# Designing an antibody Fv against a MoaD/ThiS family protein

Our target is a MoaD/ThiS family protein from a Thorarchaeota archaeon.

Target sequence: MRVQVKLYATLREYAAPDNEIGASFEVQLIGNALEDLFKQLGFGMERAKIVMINGGSVVDLSTQLNEDDLVLIFPPVGGGVV

Starting heavy (HC) and light (LC) variable domains, each numbered sequentially: VH: QVQLQHSGGGLEQPGGSLRISCAASGFTVSDYYMSWVRQAPGKGLQWVSTISDDGSHTHYADSVRGRFTVSRDTSKNMVYLQMNSLRVEDTALYYCVKEESDDAFWGQGTLVTVSS VL: DIQMTQSPATLSVSPGETVTLSCRASQSIFFMVAWYRHKAGQAPMILVSGANKRASGAPARFSGSGYGTEFTLTITSLQSEDFAVYYCLQLVEFPFTFGQGTKVEVK

Folding the sequences together gives this model.
Amino acid sequence: MRVQVKLYATLREYAAPDNEIGASFEVQLIGNALEDLFKQLGFGMERAKIVMINGGSVVDLSTQLNEDDLVLIFPPVGGGVV
Amino acid sequence: QVQLQHSGGGLEQPGGSLRISCAASGFTVSDYYMSWVRQAPGKGLQWVSTISDDGSHTHYADSVRGRFTVSRDTSKNMVYLQMNSLRVEDTALYYCVKEESDDAFWGQGTLVTVSS
Amino acid sequence: DIQMTQSPATLSVSPGETVTLSCRASQSIFFMVAWYRHKAGQAPMILVSGANKRASGAPARFSGSGYGTEFTLTITSLQSEDFAVYYCLQLVEFPFTFGQGTKVEVK
């Protein structure tokens, strides 16, 4: 399935190589859970403080994604891992 | 205790080069994002550069991109800012910053003066 | 680049007063703002991160709020060390940008 992802601040290191600041990029997701998206992006949930799907906050890695969902991922403030 | 000890500041001519350094103690630089922030005389704070915790990504303000290089030496627990093609507007107090999830720790800064 | 605009530019107040400082972003930064106090001759000190989370070394009299484009820092019972310049900082995207500062000075 296809989802749209926005990575903020330090997490933009994991964005598509040509992704511009403030732009989403497409992920052709293998699987259908938020956990599968983290695996494909190449970083664990410990680097994400907040995840929003279509404007709603989520905390569960088993959350099911749908075609064309917009997923926003925010790091801890300051960019580090606690 | 976390400490950030600055060195390498001084006077340079426009077009010159200078490397400033930040020695960290009380933590390992490769566990954290490290930033440089500067304050020109009579001006506010300006972010300059950030290096990622694993060293694989560097980021620069537009005004310094292509002239400044942030780097580190993890064996010495040091962060560096190599400043080339210096301009008068680069004159500032330069701070090294340890970035954390809900906090940040700043050194006392080192003064760089660029004048002819 | 995201512009951060602080108001007022200067605030003249007496010790013990409660003050509120404002910061506006040119586009949504969600909650990704930090507040700093900078006294002359000292390193800047972080007070608040994530819009409303007090930093570990910050006195309890500091509190932050806001989401999106408008943010505030409130200082209750202002102390002598609080006469300083205050900066907001957006941390949502590079280049990270500070506001121009609010100077809080003794009346």

The structures and effects on binding here are a model's predictions, presumably reasonable guesses, and none has been measured.

## CDR-H3 and the light-chain loops

We begin with HC E99Y+S101D in CDR-H3, together with LC V92L in CDR-L3. The model cannot place the starting design reliably, so the old residues have no contacts we can trust. The new design ranks better and becomes the baseline.

Now we have a pose to look at. HC Y99 rests against target G78, while HC D101 forms a salt bridge with target K49 and touches P76. LC L92 lies against target Y8 and F74, and its backbone hydrogen-bonds to that of A9. An acid facing a lysine and a leucine among aromatic rings both make chemical sense, but we cannot divide the credit.

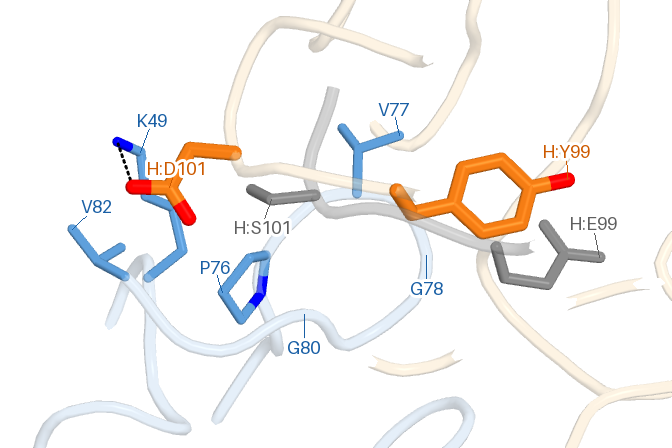
HC S101D and E99Y near target K49, P76 and G78, with old side chains in gray, new ones in orange and target residues in blue. In every panel, a dashed line is a polar contact in that particular model; the description keeps to bonds found in a majority of the models.

The next step is LC G50T in CDR-L2, where the glycine only grazes target V77. Predicted binding is much stronger, and we carry the threonine forward.

It makes only light contact with target K49 and V77, but the whole pose shifts. HC Y33 gains contact with target E13 and G78, HC D101 reaches target V82, and LC M32 leaves target P75. The benefit probably comes from this reseating, perhaps because a branched residue stiffens the loop.

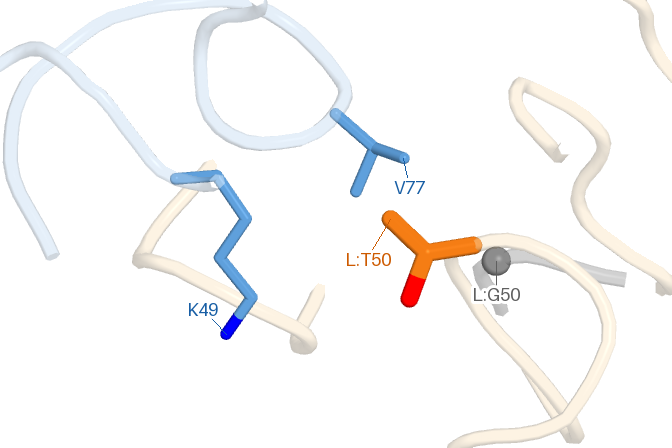
LC G50T beside target K49 and V77.

Back in CDR-H3, we try HC D101W. The aspartate pairs with target K49 and touches V82. This design ranks far worse than the baseline.

The tryptophan spreads across target E46, A48, K49, P76 and V82, and even hydrogen-bonds to K49 through a backbone group. But the salt bridge is gone, and HC Y33 and H59 lose contacts with target E13, although HC H57 gains a hydrogen bond there. Extra surface seems a poor substitute for a matched charge.

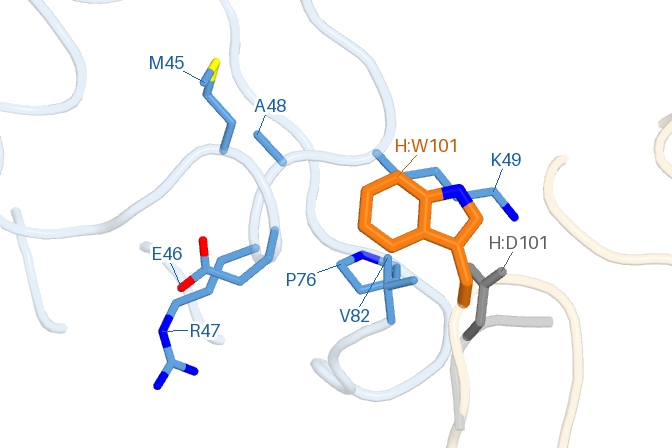
HC D101W among target E46, A48, K49, P76 and V82.

Now consider HC Y33W+D102F with LC F31V. HC Y33, in CDR-H1, hydrogen-bonds to target E13 and lies along T10 and the glycines G78 to G80. HC D102 also forms a salt bridge with target K49, and LC F31, in CDR-L1, covers target I50 and F74. The combination underperforms badly in silico.

The model no longer settles on a pose. We have removed a hydroxyl, a charge and a hydrophobic ring at once, and any of those losses could be responsible.

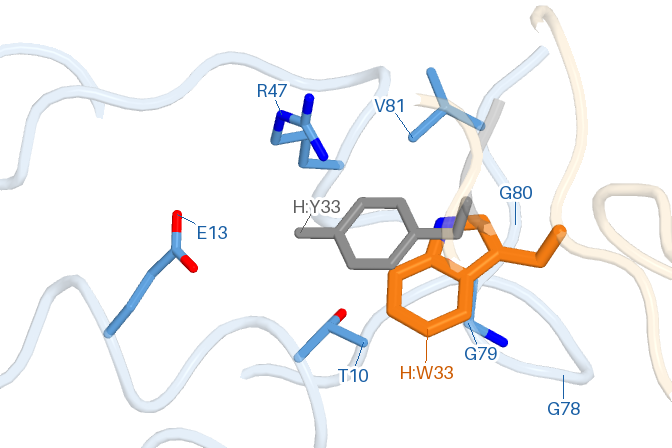
HC Y33W near target T10, E13 and G78 to G80.

HC Y99F takes just the hydroxyl off the ring that rests on target G78. The design is predicted to bind far worse.

Phenylalanine keeps that contact, and HC D101 adds packing against target K49. Elsewhere, HC Y33 and H59 lose contacts with target E13, and LC S49 leaves target V77. The hydroxyl may help position the loop, but it has no identified partner on the target, so that remains a guess.

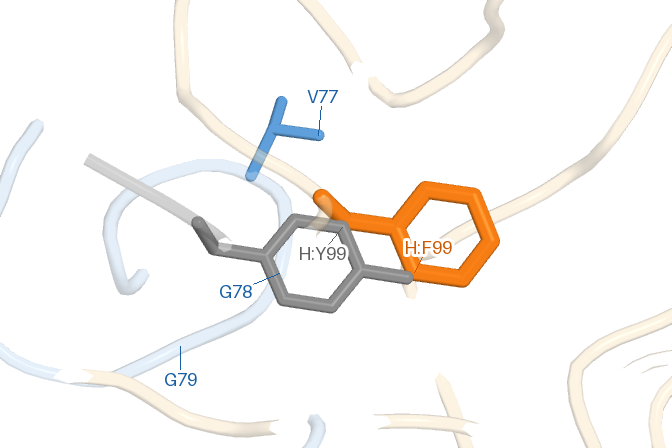
HC Y99F beside target V77, G78 and G79.

We next combine HC Y99S with LC L92F+F96V. HC Y99 sits on target G78, LC L92 meets target Y8, A9 and F74, and LC F96, also in CDR-L3, touches target A9. The result ranks far below the baseline.

No dependable pose remains. Shrinking two aromatics while enlarging the leucine plausibly spoils the fit, though we cannot single out one change.

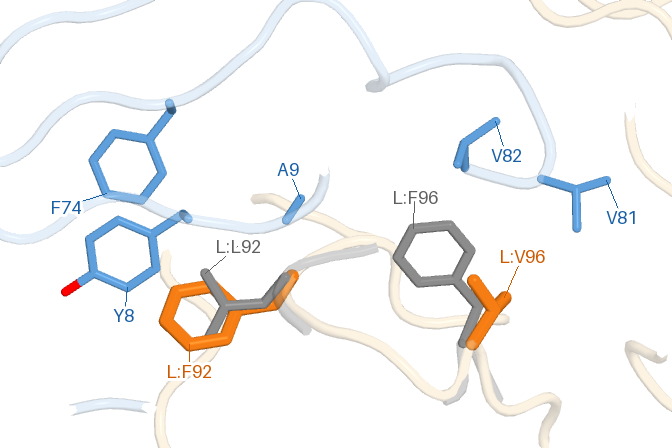
LC L92F and F96V near target Y8, A9 and F74.

What about LC E93V? This CDR-L3 glutamate touches target I21, a hydrophobic loop residue. Predicted binding is much weaker.

Valine touches I21 as well, so the contacts do not explain the drop. Glutamate may contribute through longer-range electrostatics or the shape of the loop.

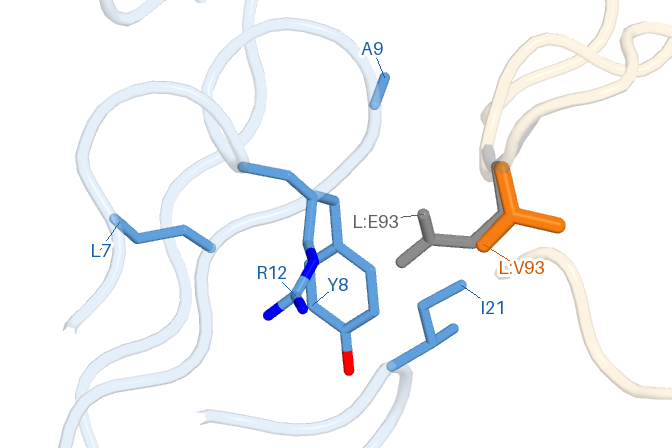
LC E93V near target Y8, R12 and I21.

Two positions away, we try LC L91Y, where the leucine lies against target V77. This design outperforms the baseline in silico and takes its place.

Tyrosine keeps the contact, and now HC Y99 and the framework residue LC I46 also reach target V77. LC M32 returns to target P75. The larger ring seems to help both chains close around the valine, which sits in the target's flexible, glycine-rich tail.

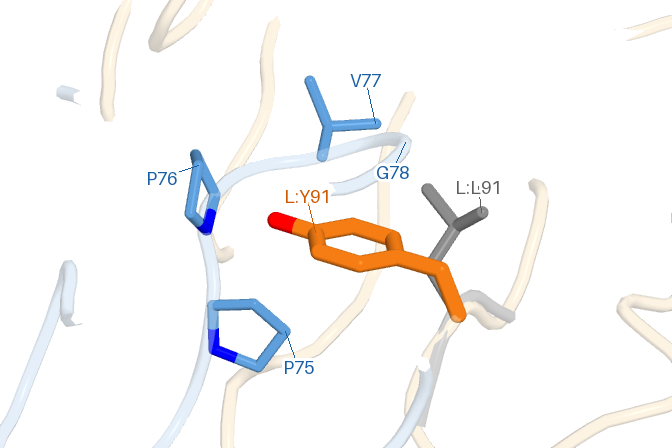
LC L91Y alongside target P75 to G78.

We return to CDR-L2 with LC T50I. In the current baseline, the threonine touches target I50. Predicted binding is essentially unchanged, and we keep threonine.

Isoleucine contacts both K49 and I50 on the target, with no evident benefit. Both residues branch at the beta carbon, so shape may matter more here than the hydroxyl does.

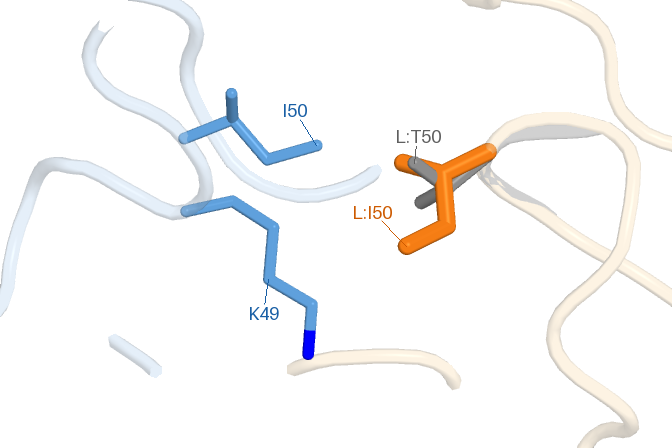
LC T50I beside target K49 and I50.

## The target's hydrophobic strands and charged rim

This step joins HC S52N+D103I with LC L92F. HC S52, in CDR-H2, brushes target E13, and HC D103, in CDR-H3, brushes target V77. LC L92 lies against target Y8 and F74 and bonds to the A9 backbone. The design is predicted to bind much worse.

HC N52 gains a hydrogen bond to target E13, but HC I103 finds no consistent partner. LC F92 keeps target Y8 and the backbone bond while losing F74. LC S49 leaves target V77, and LC K53 comes close to the like-charged target K49. Poorer packing and repulsion could each contribute. Both designs containing LC L92F rank lower, though neither isolates it.

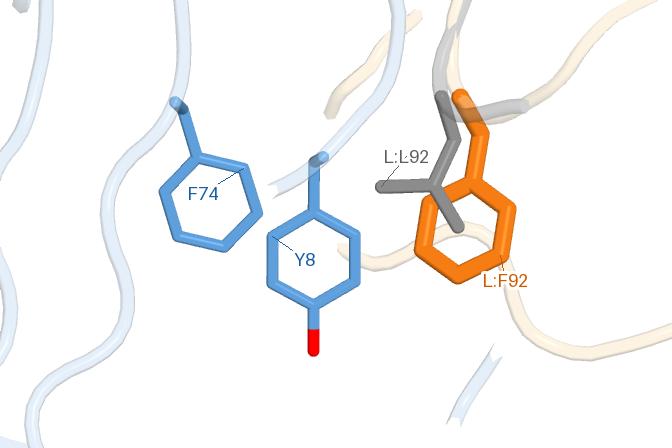
LC L92F near target Y8 and F74.

In CDR-L1, LC M32W replaces a methionine nestled against target F74 and P75. The ranking is far worse.

The model cannot find a convincing pose, and this time we have a single change to blame. Methionine is slender and flexible, and a rigid indole probably does not fit where the target's strand gives way to its tail.

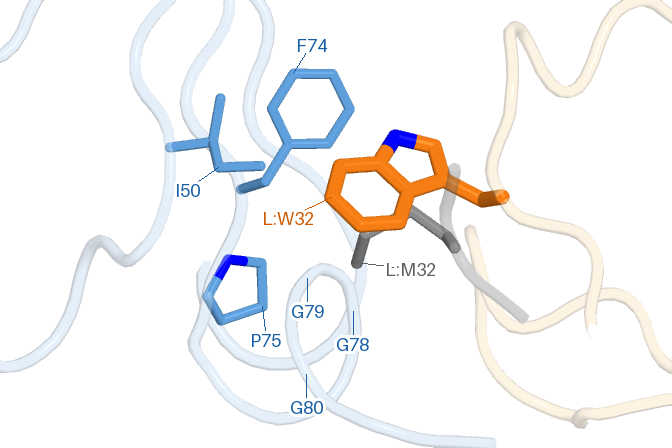
LC M32W near target F74, P75 and G78 to G80.

Staying on that chain, we try LC F31Y+S49F+Y91N. LC F31 covers target I50, M52 and F74, while the framework residue LC S49 and LC Y91 both touch target V77. Predicted binding falls sharply.

LC Y31 retains only target I50. LC F49 still meets target V77, but LC N91 merely skims A9 and V77. LC I46 also loses target V77, and HC Y33 and D101 lose target G80 and V82, respectively. Added polarity at two hydrophobic contacts is a likely cause, though the extra bulk at LC 49 could matter too.

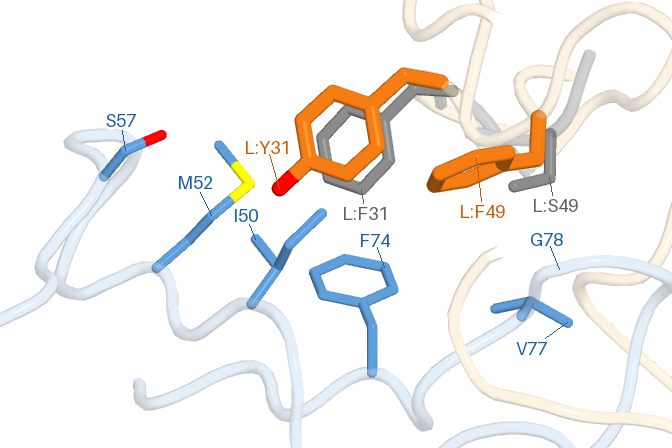
LC F31Y and S49F near target I50, M52, F74 and V77.

Over in CDR-H2, HC H57A trims a histidine that leans on target E13, a helix residue. The design ranks about level with the baseline, so the histidine stays.

Alanine hardly reaches the glutamate, and HC Y33 loses its hydrogen bond to it. Apparently neither the histidine ring nor that bond is essential, perhaps because exposed polar groups can bond to water instead.

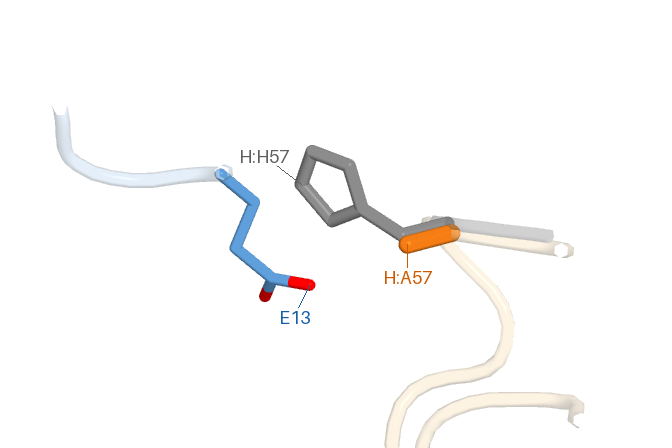
HC H57A beside target E13.

Now take HC S52H+H57Y with LC E93Y. HC S52 lightly touches target E13, HC H57 leans on it, and LC E93 meets target I21. In silico, the design underperforms by a wide margin.

Yet all three new residues make additional contacts. HC H52 touches target T10 and hydrogen-bonds to E13, HC Y57 bonds to the E13 backbone, and LC Y93 spans target Y8, I21 and G22. HC Y33 also gains a hydrogen bond to target R47. However, HC D54 now sits near the like-charged target E13, and we have again removed the glutamate at LC 93. Either could outweigh the gains.

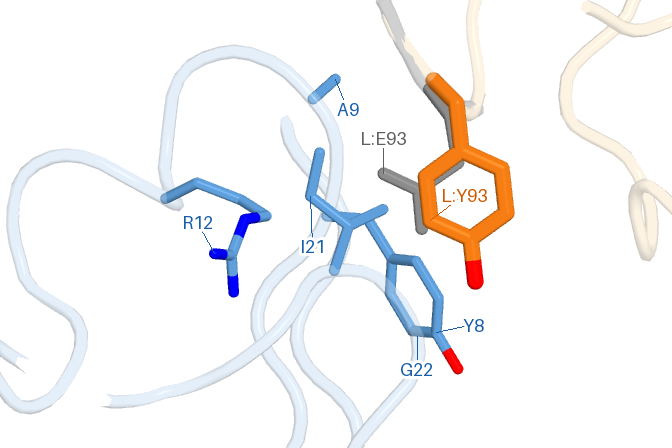
LC E93Y near target Y8, I21 and G22.

We revisit HC D101W, now with LC Y91 in place. The aspartate still pairs with target K49 and touches V82. Once more, the design is predicted to bind far worse.

Tryptophan covers target E46, A48, K49, P76, V81 and V82, while HC Y33 loses target G80. The side effects differ between the two backgrounds, but both lose the salt bridge, which strengthens the inference that the charge matters.

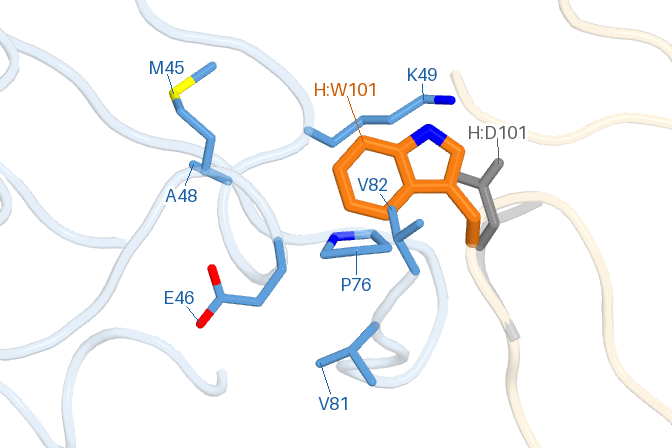
HC D101W among target E46, K49, P76, V81 and V82.

## The whole interface

The best design carries HC E99Y+S101D and LC G50T+L91Y+V92L. It ranks far better than the start, and the model is confident of its interface.

Its sequences are: VH: QVQLQHSGGGLEQPGGSLRISCAASGFTVSDYYMSWVRQAPGKGLQWVSTISDDGSHTHYADSVRGRFTVSRDTSKNMVYLQMNSLRVEDTALYYCVKYEDDDAFWGQGTLVTVSS VL: DIQMTQSPATLSVSPGETVTLSCRASQSIFFMVAWYRHKAGQAPMILVSTANKRASGAPARFSGSGYGTEFTLTITSLQSEDFAVYYCLQYLEFPFTFGQGTKVEVK

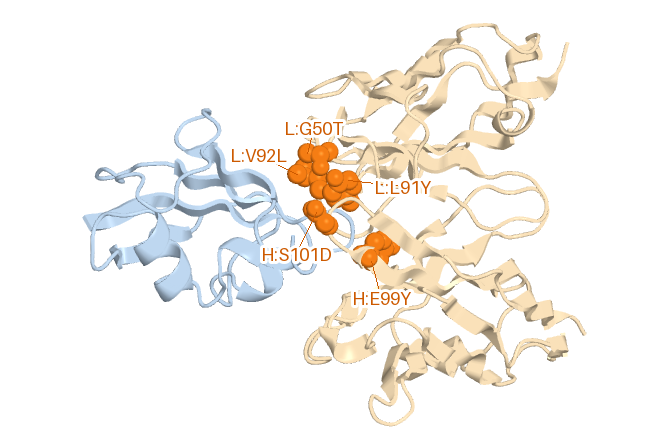
The final complex, with the target in pale blue, the binder in pale orange and side chains that differ from the start as orange spheres.

So what does this target want? On its hydrophobic strands, around Y8, I50, M52, L72 and F74, the predictions favor well-fitted nonpolar side chains: phenylalanines at LC 30 and 31, a flexible methionine at LC 32 and leucine at LC 92. LC F94 and F96 extend this surface to target A9. Along the target's tail, they favor tyrosines, with LC Y91 and HC Y99 around V77 and HC Y33 along the glycines. At LC 50, threonine and isoleucine serve about equally.

The target's basic residues meet acids in the model: HC D101 and D102 at K49, and HC D53 at R47. Of these, only D101 is tested alone. Target E13 meets HC Y33, H57 and H59, although H57 appears dispensable.

The predictions argue against tryptophan at HC 101 or LC 32, against removing the hydroxyl of HC Y99 and against replacing LC E93. More tentatively, they discourage bringing like charges near target K49 or E13. Above all, they favor matched shape and charge over simply touching more of the target.